Biochemist: The target is a bacterial carrier domain-containing protein: MRILEELEKVLLAEIAVGLGKTSLEPDEDLLEQGIIDSLGLMKLIAFMEKTFDIKIIDEEIIPENFQCLNSMVKLVEQQMQNQAV

The starting antibody Fv, numbered sequentially along each chain, is: VH: EVQLQESGPSLVKPSQTLSLTCSVTGDSITNGVWSWIRKFPGNKLEYMGYIFLGRIKRYHPSLKSRISITRDTSKNQYYLQLNSVTTEDTATYYCARGRGMYWGQGTSVTVSS VL: DIVLTQSPATLSVTPGDSVSLSCRASQSIENNLHWYQQKSHESPRLLIKYASTLESGIPSRFSGSGSGTDFTLSINSVETEDFGMYFCQQDKRFPYTFGGGTKLEIK

Predicted complex (target, then binder):
Amino acid sequence: MRILEELEKVLLAEIAVGLGKTSLEPDEDLLEQGIIDSLGLMKLIAFMEKTFDIKIIDEEIIPENFQCLNSMVKLVEQQMQNQAV
Amino acid sequence: EVQLQESGPSLVKPSQTLSLTCSVTGDSITNGVWSWIRKFPGNKLEYMGYIFLGRIKRYHPSLKSRISITRDTSKNQYYLQLNSVTTEDTATYYCARGRGMYWGQGTSVTVSS
Amino acid sequence: DIVLTQSPATLSVTPGDSVSLSCRASQSIENNLHWYQQKSHESPRLLIKYASTLESGIPSRFSGSGSGTDFTLSINSVETEDFGMYFCQQDKRFPYTFGGGTKLEIK
């Protein structure tokens, strides 16, 4: 699925820079590892909104939605479905 | 290695405010989720609330009118304030990294006249 | 709120026995179920995360299974250091909740 690949790319390229990681497991807990900080979250949300043409509202900015790649994929898919006409 | 240490009073009088500090080493409190959890006499656990990424806070609905979680990023500390305590707030209070996964050693708080 | 029901409340066993502890959720929490051990005068210790993933440093005699609403913690060949309280916790939906615990005690 392209959503997973796009999210992994931005995480490795812009957020986890300098951590020496070359890949992320889909269920790997990114919050527990400290990979995503406040700035990283803002970059990630902007990327999701722009790349997938969706809006992420404040109520969606909760740990459950950003814990791992799979959680983020589900968030994006949910917003694409909710905002499709 | 991330370490969490609770500190604060062991005895608080009813109607006062309980204030606790969690001191964190080994990671920044602006990374991920940092929680307060309490264990009542009788082994009942209650998730009180969290601070997410150093700024986004969420509180258990039953505590919402009385609880505040704040932080000081320069000290790498986050805090619990629980107002208007009663004897029913007597518990062991834990800070934790994550949504409950990695716990501090806990601090026992008694609310009594 | 999502209620977690642990059973049994108490298990009395002899070292070397194998045991299973149950945690049942009032609605699906997918795999967002974590298991903790708490011995007397200690903090809870994470054993199993996400229903089945063994935490680093935890003995392989511990394992977890289940998804959705029914979850099991298994201990193969209980050792004397395993006696204590066991709690399950869900973090799928806020407020996050804990089970009432199972006490594992020596027979």
């Amino acid at each position: 699925m392209r959503i997973l690949e796009e999210l992994e790319k931005v995480l490795l390229a812009e957020i986890a820079v300098g951590l020496g990681k070359t890949s992320l497991e889909p269920d790997e807990d990114l919050l527990e590892q400290g990979i995503i900080d406040s700035l990283g979250l803002m970059k990630l949300i902007a990327f999701m909104e722009k790349t997938f043409d969706i809006k992420i509202i404040d109520e969606e900015i909760i740990p459950e939605n950003f814990q791992c790649l799979n959680s983020m994929v589900k968030l994006v898919e949910q917003q694409m479905q909710n905002q499709a006409v | 290695e991330v370490q969490l240490q609770e500190s604060g009073p062991s005895l608080v009088k009813p109607s006062q405010t309980l204030s606790l500090t969690c001191s964190v080493t080994g990671d920044s409190i602006t990374n991920g989720v940092w929680s307060w959890i309490r264990k009542f006499p009788g082994n009942k656990l209650e998730y009180m609330g969290y601070i997410f990424l150093g700024r986004i806070k969420r509180y258990h609905p039953s505590l919402k009118s009385r609880i505040s979680i704040t932080r000081d990023t320069s000290k790498n500390q986050y805090y619990l304030q629980l107002n208007s305590v009663t004897t029913e707030d007597t518990a062991t209070y834990y800070c934790a990294r994550g949504r409950g996964m990695y716990w501090g050693q806990g601090t026992s708080v008694t609310v009594s006249s | 709120d999502i209620v977690l029901t642990q059973s049994p409340a108490t298990l009395s066993v002899t070292p070397g026995d194998s045991v299973s502890l149950s945690c049942r959720a009032s609605q699906s929490i997918e795999n967002n179920l974590h298991w903790y051990q708490q011995k007397s005068h200690e903090s809870p210790r994470l054993l199993i995360k996400y229903a089945s993933t063994l935490e680093s440093g935890i003995p392989s005699r511990f394992s977890g299974s289940g998804s959705g609403t029914d979850f099991t913690l298994s201990i193969n060949s209980v050792e004397t250091e395993d006696f204590g309280m066991y709690f399950c916790q869900q973090d799928k939906r806020f407020p996050y909740t804990f089970g009432g615990g199972t006490k594992l005690e020596i027979k």

Every structure and binding outcome here is a computed prediction, not a measurement.

What happens with heavy L53K and light K92N?

Structural biologist: They are predicted to be strongly deleterious. Heavy Leu53 rests against target Asp37, Ser38 and Leu41, while light Lys92 only grazes target Glu64. The candidate has no reliable placement, so blaming the lost hydrophobic contact is an inference.

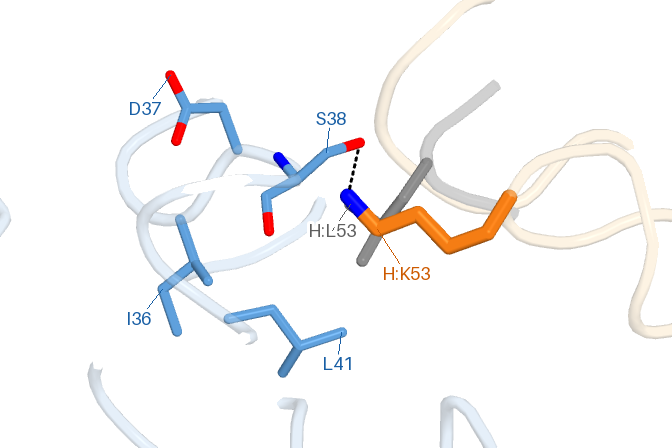
Heavy L53K near target Asp37, Ser38 and Leu41, with the old side chain gray, the new one orange and target residues blue. In every panel, a dashed line is a polar contact in that particular model; a bond that most other predictions lack is treated as absent in the text.

Biochemist: And heavy R58K with light Y50K?

Structural biologist: That pair is predicted to be neutral, so the start remains the baseline. Heavy Lys58 gives up arginine's salt bridge to target Glu64, and light Lys50 loses tyrosine's contacts with target Asp29 and Gln67. The contacts don't explain why this costs so little.

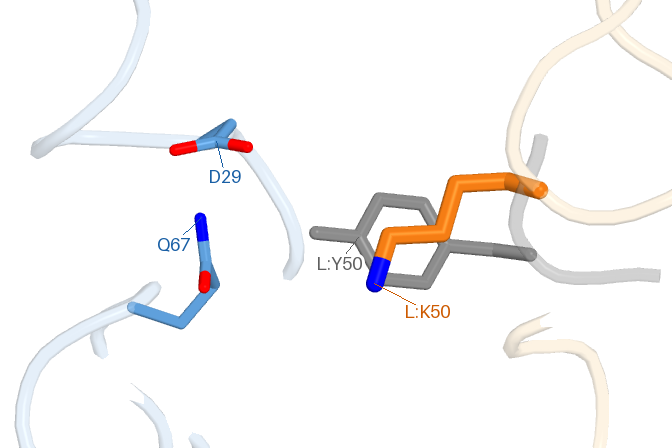
Light Y50K beside target Asp29 and Gln67.

Biochemist: How about heavy F52I and light Y96F?

Structural biologist: This candidate is far less likely to bind, by the model. In the baseline, heavy Phe52 covers target Leu31, Ile62 and Pro63, and light Tyr96 hydrogen-bonds to target Glu64. Losing the former's ring or the latter's hydroxyl could matter, but the new arrangement is too uncertain to read.

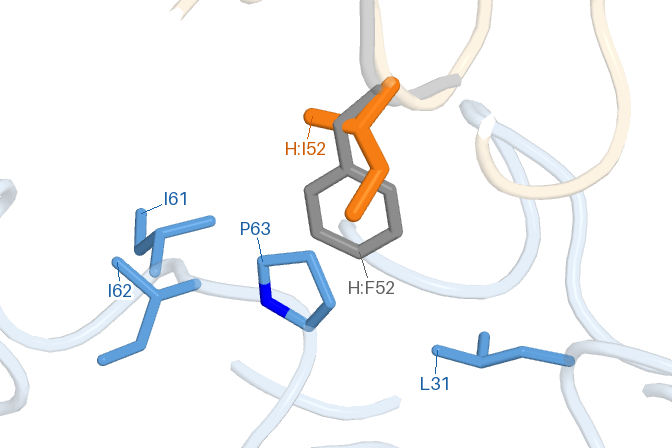
Heavy F52I, overlaid on the earlier pose, with target Leu31, Ile61, Ile62 and Pro63.

Biochemist: What do heavy N31R and M101R do?

Structural biologist: The modelled interaction gets stronger, and both join the baseline. The old residues hardly reach the target. Now heavy Arg31, in CDR-H1, hydrogen-bonds to the backbone of target Gly34 and lies along Ile36 and Asp37. Heavy Arg101, in CDR-H3, forms salt bridges with target Asp29 and Glu32. Long, positive side chains plausibly suit this acidic surface, though neither edit is isolated.

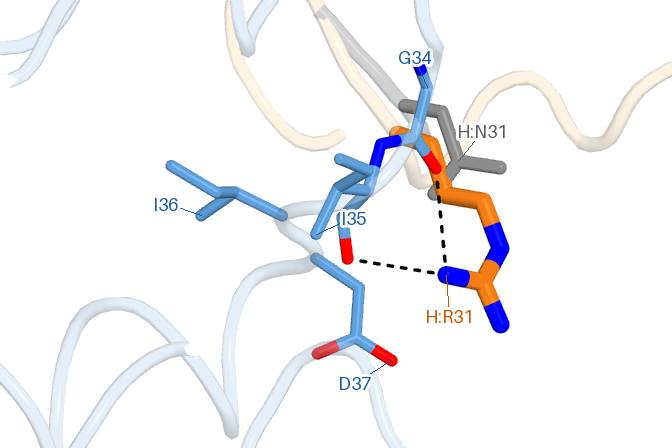
Heavy N31R beside target Gly34 through Asp37.

Biochemist: And heavy R97S with R101K?

Structural biologist: They are predicted to be deleterious. Heavy Ser97 loses arginine's hydrogen bonds to the backbone of target Leu31 and Glu32. Heavy Lys101 stays positive but no longer bridges target Asp29 and Glu32, and heavy Tyr102 also lets go of that glutamate. Arginine's reach and branched tip may matter beyond its charge.

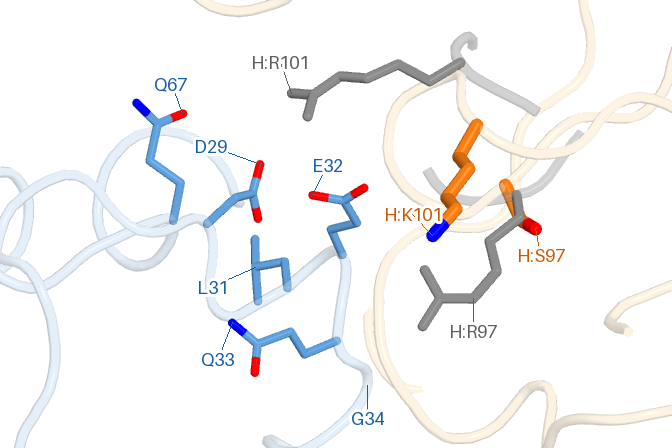
Heavy R97S and R101K near target Asp29, Leu31 and Glu32.

Biochemist: What about light F94Y and Y96F?

Structural biologist: The modelled interaction gets weaker. Either ring at light position 94 only brushes target Glu64. Light Phe96 still lies against that glutamate but lacks the hydroxyl to hydrogen-bond, a plausible cost. Elsewhere, light Lys49 loses its salt bridge to target Glu32.

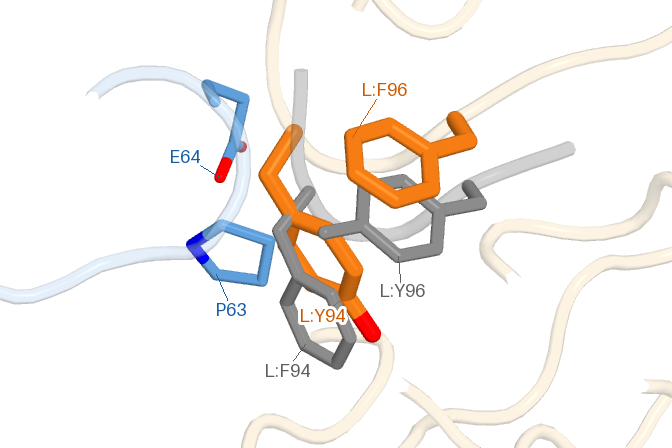
Light F94Y and Y96F with target Pro63 and Glu64.

Biochemist: How does heavy R31N fare with light N32R?

Structural biologist: By the model, it is less likely to bind. The restored heavy Asn31 touches target Gly34 but loses the backbone hydrogen bond and the reach to Ile36 and Asp37. Light Arg32 finds no lasting partner. This fits a useful role for heavy Arg31, although light Lys49 and Tyr50 lose contacts too.

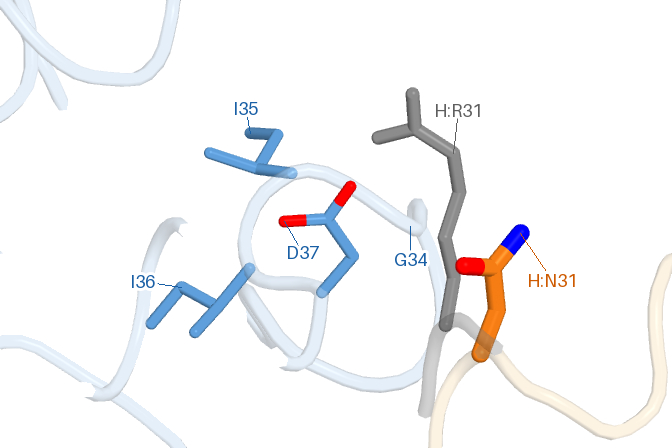
Heavy R31N beside target Gly34 through Asp37.

Biochemist: And heavy K57P with G98S?

Structural biologist: They are predicted to be beneficial, and both enter the baseline. Neither lysine nor proline at heavy position 57 steadily meets the target, and heavy Ser98 only skims target Glu32. Heavy Arg55 now leans on target Ser38. These contacts explain little; proline and the loss of glycine might stiffen the loops.

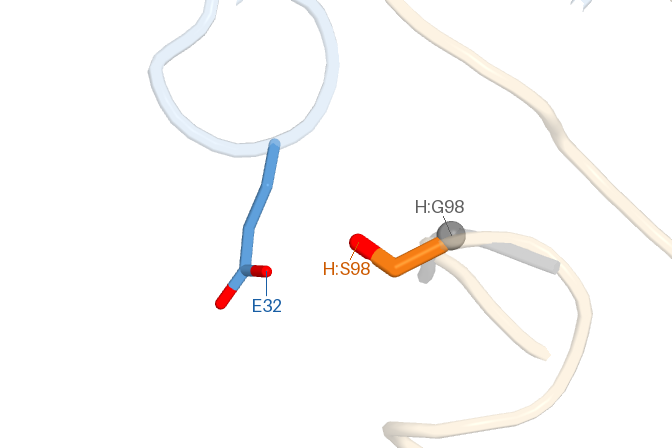
Heavy G98S near target Glu32.

Biochemist: What comes of heavy R55N and light D91Y?

Structural biologist: The modelled interaction weakens. The shorter heavy Asn55 loses contact with target Ser38, while light Tyr91, like the aspartate before it, scarcely meets target Glu64. Target Glu32 also loses its salt bridges to heavy Arg101 and light Lys49, so the cost may be indirect.

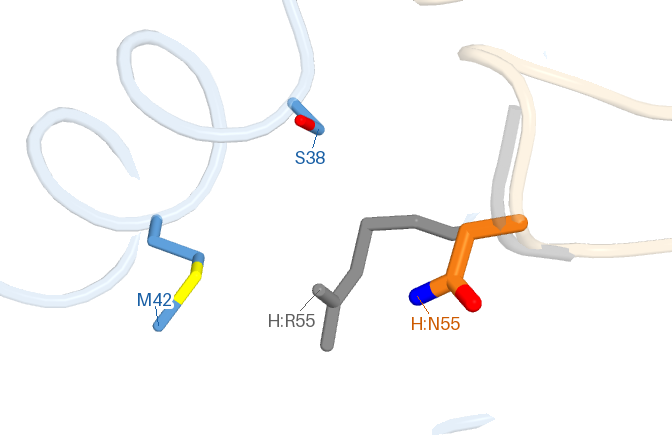
Heavy R55N with target Ser38 and Met42.

Biochemist: And heavy R55S with light K49R?

Structural biologist: The predicted effect is deleterious. Heavy Ser55 no longer holds against target Ser38, and light Arg49, in the framework, misses lysine's salt bridge to target Glu32. Target Glu64 also switches partners from heavy Arg58 to Arg99, suggesting a wider rearrangement.

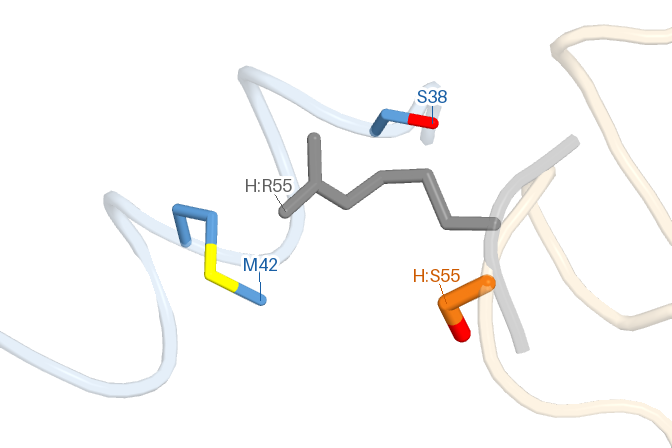
Heavy R55S with target Ser38 and Met42.

Biochemist: What about heavy R58Y and light Y96F?

Structural biologist: The modelled interaction gets much weaker. Heavy Tyr58 hydrogen-bonds to the backbone of target Ile61 and touches Ile62, but surrenders the salt bridge to Glu64. Light Phe96 disengages from that same glutamate. The new contacts apparently cannot compensate for stripping the carboxylate of its partners.

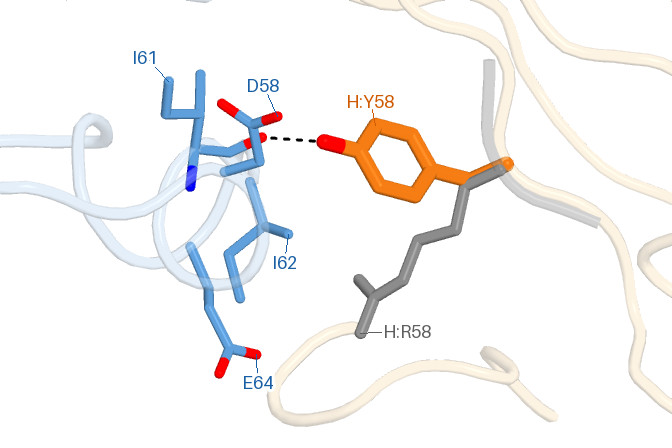
Heavy R58Y near target Ile61, Ile62 and Glu64.

Biochemist: How do heavy F52L and L53P fare?

Structural biologist: They are predicted to be highly deleterious. The original CDR-H2 pair covers a largely hydrophobic patch including target Leu31, Leu41, Ile61, Ile62 and Pro63. Leucine lacks the broad aromatic face, and proline may distort the loop, but the candidate cannot be placed well enough to tell.

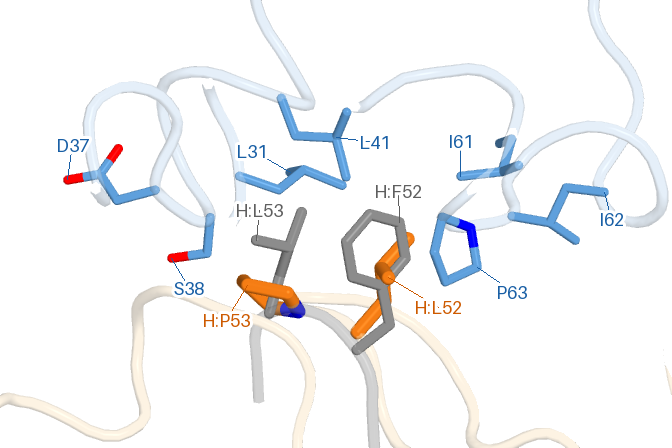
Heavy F52L and L53P with target Leu31, Leu41 and Ile61 through Pro63.

Biochemist: And light D91R with Y96I?

Structural biologist: The model makes binding far less likely. Light Asp91 sits at the fringe of target Glu64, while light Tyr96 hydrogen-bonds to it, which isoleucine's side chain cannot do. No dependable complex emerges, so adding a positive charge near that glutamate seems no substitute.

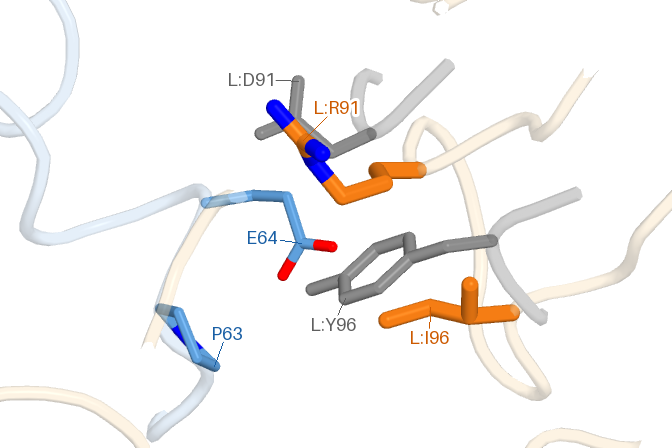
Light D91R and Y96I near target Pro63 and Glu64.

Biochemist: What do heavy S98T and light Y96E do?

Structural biologist: They sharply weaken the modelled interaction. Heavy Thr98 loses serine's faint touch on target Glu32, and light Glu96 keeps none of tyrosine's hold on target Glu64. Repulsion between the neighbouring carboxylates probably contributes.

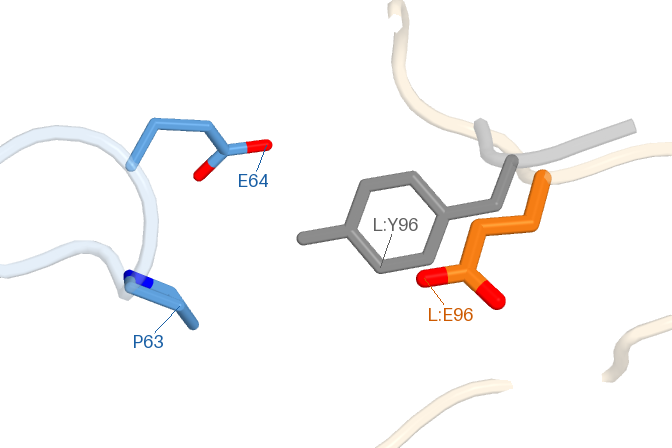
Light Y96E beside target Pro63 and Glu64.

Biochemist: How about heavy R55E and R99Q?

Structural biologist: This candidate is more likely to bind, by the model, and becomes the baseline. Heavy Glu55 touches target Ser38 more lightly than arginine does. Heavy Gln99 keeps the hydrogen bond to target Gln67 but leaves Pro63. The contacts don't account for the gain, though it cautions against assuming that more positive charge always helps.

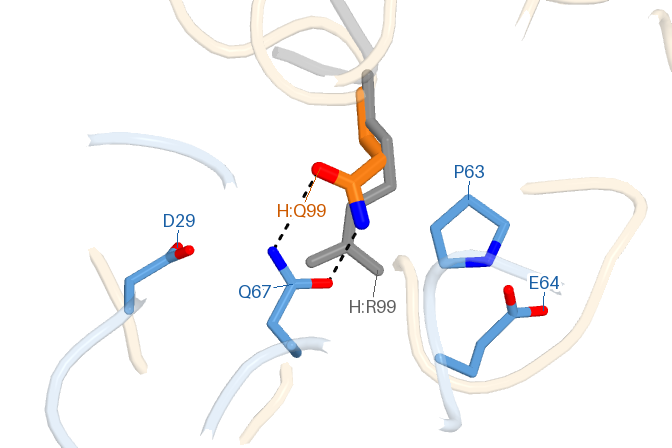
Heavy R99Q with target Asp29, Pro63, Glu64 and Gln67.

Biochemist: And light Y50K with F94W?

Structural biologist: They are predicted to be strongly deleterious. Neither new side chain settles on the target, and light Tyr50's hydrogen bond to target Asp29 disappears. Heavy Gln99 shifts from target Gln67 to Asp29, which loses its bridge to heavy Arg101. Since light Y50K appears in an earlier neutral pair, the bulky tryptophan or the changed baseline may matter.

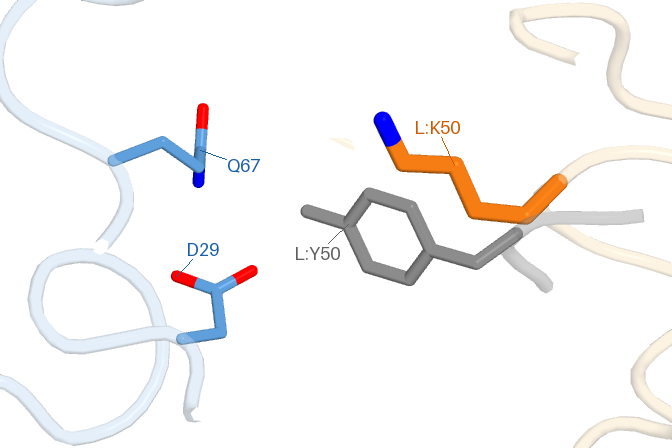
Light Y50K near target Asp29 and Gln67.

Biochemist: What happens with heavy R97Y and light K49R?

Structural biologist: The modelled interaction becomes far weaker. Light Arg49 keeps the salt bridge to target Glu32 this time, but heavy Tyr97 loses arginine's hydrogen bond to that residue's backbone. Although heavy Ser98 gains a hydrogen bond, heavy Gln99, Arg101 and Tyr102 all lose polar contacts, suggesting a disturbed CDR-H3.

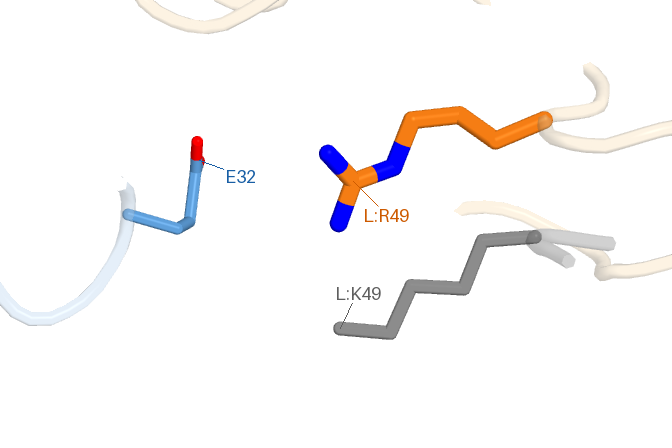
Light K49R beside target Glu32.

Biochemist: Which design comes out best?

Structural biologist: The one carrying heavy N31R, R55E, K57P, G98S, R99Q and M101R, with the light chain unchanged. By the model, it is far more likely to bind than the start, and its interface is confidently predicted: VH: EVQLQESGPSLVKPSQTLSLTCSVTGDSITRGVWSWIRKFPGNKLEYMGYIFLGEIPRYHPSLKSRISITRDTSKNQYYLQLNSVTTEDTATYYCARSQGRYWGQGTSVTVSS VL: DIVLTQSPATLSVTPGDSVSLSCRASQSIENNLHWYQQKSHESPRLLIKYASTLESGIPSRFSGSGSGTDFTLSINSVETEDFGMYFCQQDKRFPYTFGGGTKLEIK

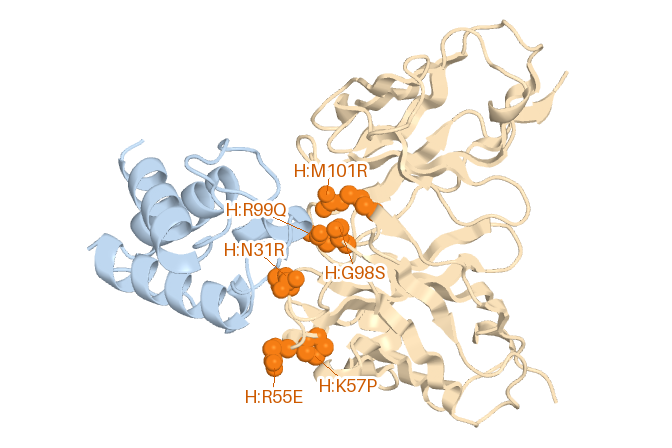
The final complex, with the target pale blue, the binder pale orange and side chains that differ from the start as orange spheres.

Biochemist: So what does this target want from a binder?

Structural biologist: The predictions favor a hydrophobic centre surrounded by well-placed polar partners. Aromatic heavy Phe52 covers target Leu31 and Ile61 through Pro63, aliphatic heavy Leu53 meets target Leu41, and heavy Val33 and Tyr50 rest against target Pro63.

Around that centre, they favor long, positive side chains and tyrosine hydroxyls. Target Glu64 pairs with heavy Arg58 and light Tyr96. Target Asp29 and Glu32 share heavy Arg101, supported by heavy Tyr102 and light Lys49 and Tyr50. Heavy Arg97 reaches the target's backbone at Glu32, and heavy Arg31 lies over target Gly34 and Asp37. A neutral amide, heavy Gln99, suffices for target Gln67, while acidic light Glu30 meets target Lys74.

Because the edits come in pairs, individual blame stays uncertain. Still, the predictions argue against replacing light Tyr96 or heavy Phe52, Leu53 or Arg97, and against treating lysine and arginine as interchangeable. They favor positive charge where it reaches a specific carboxylate or backbone carbonyl.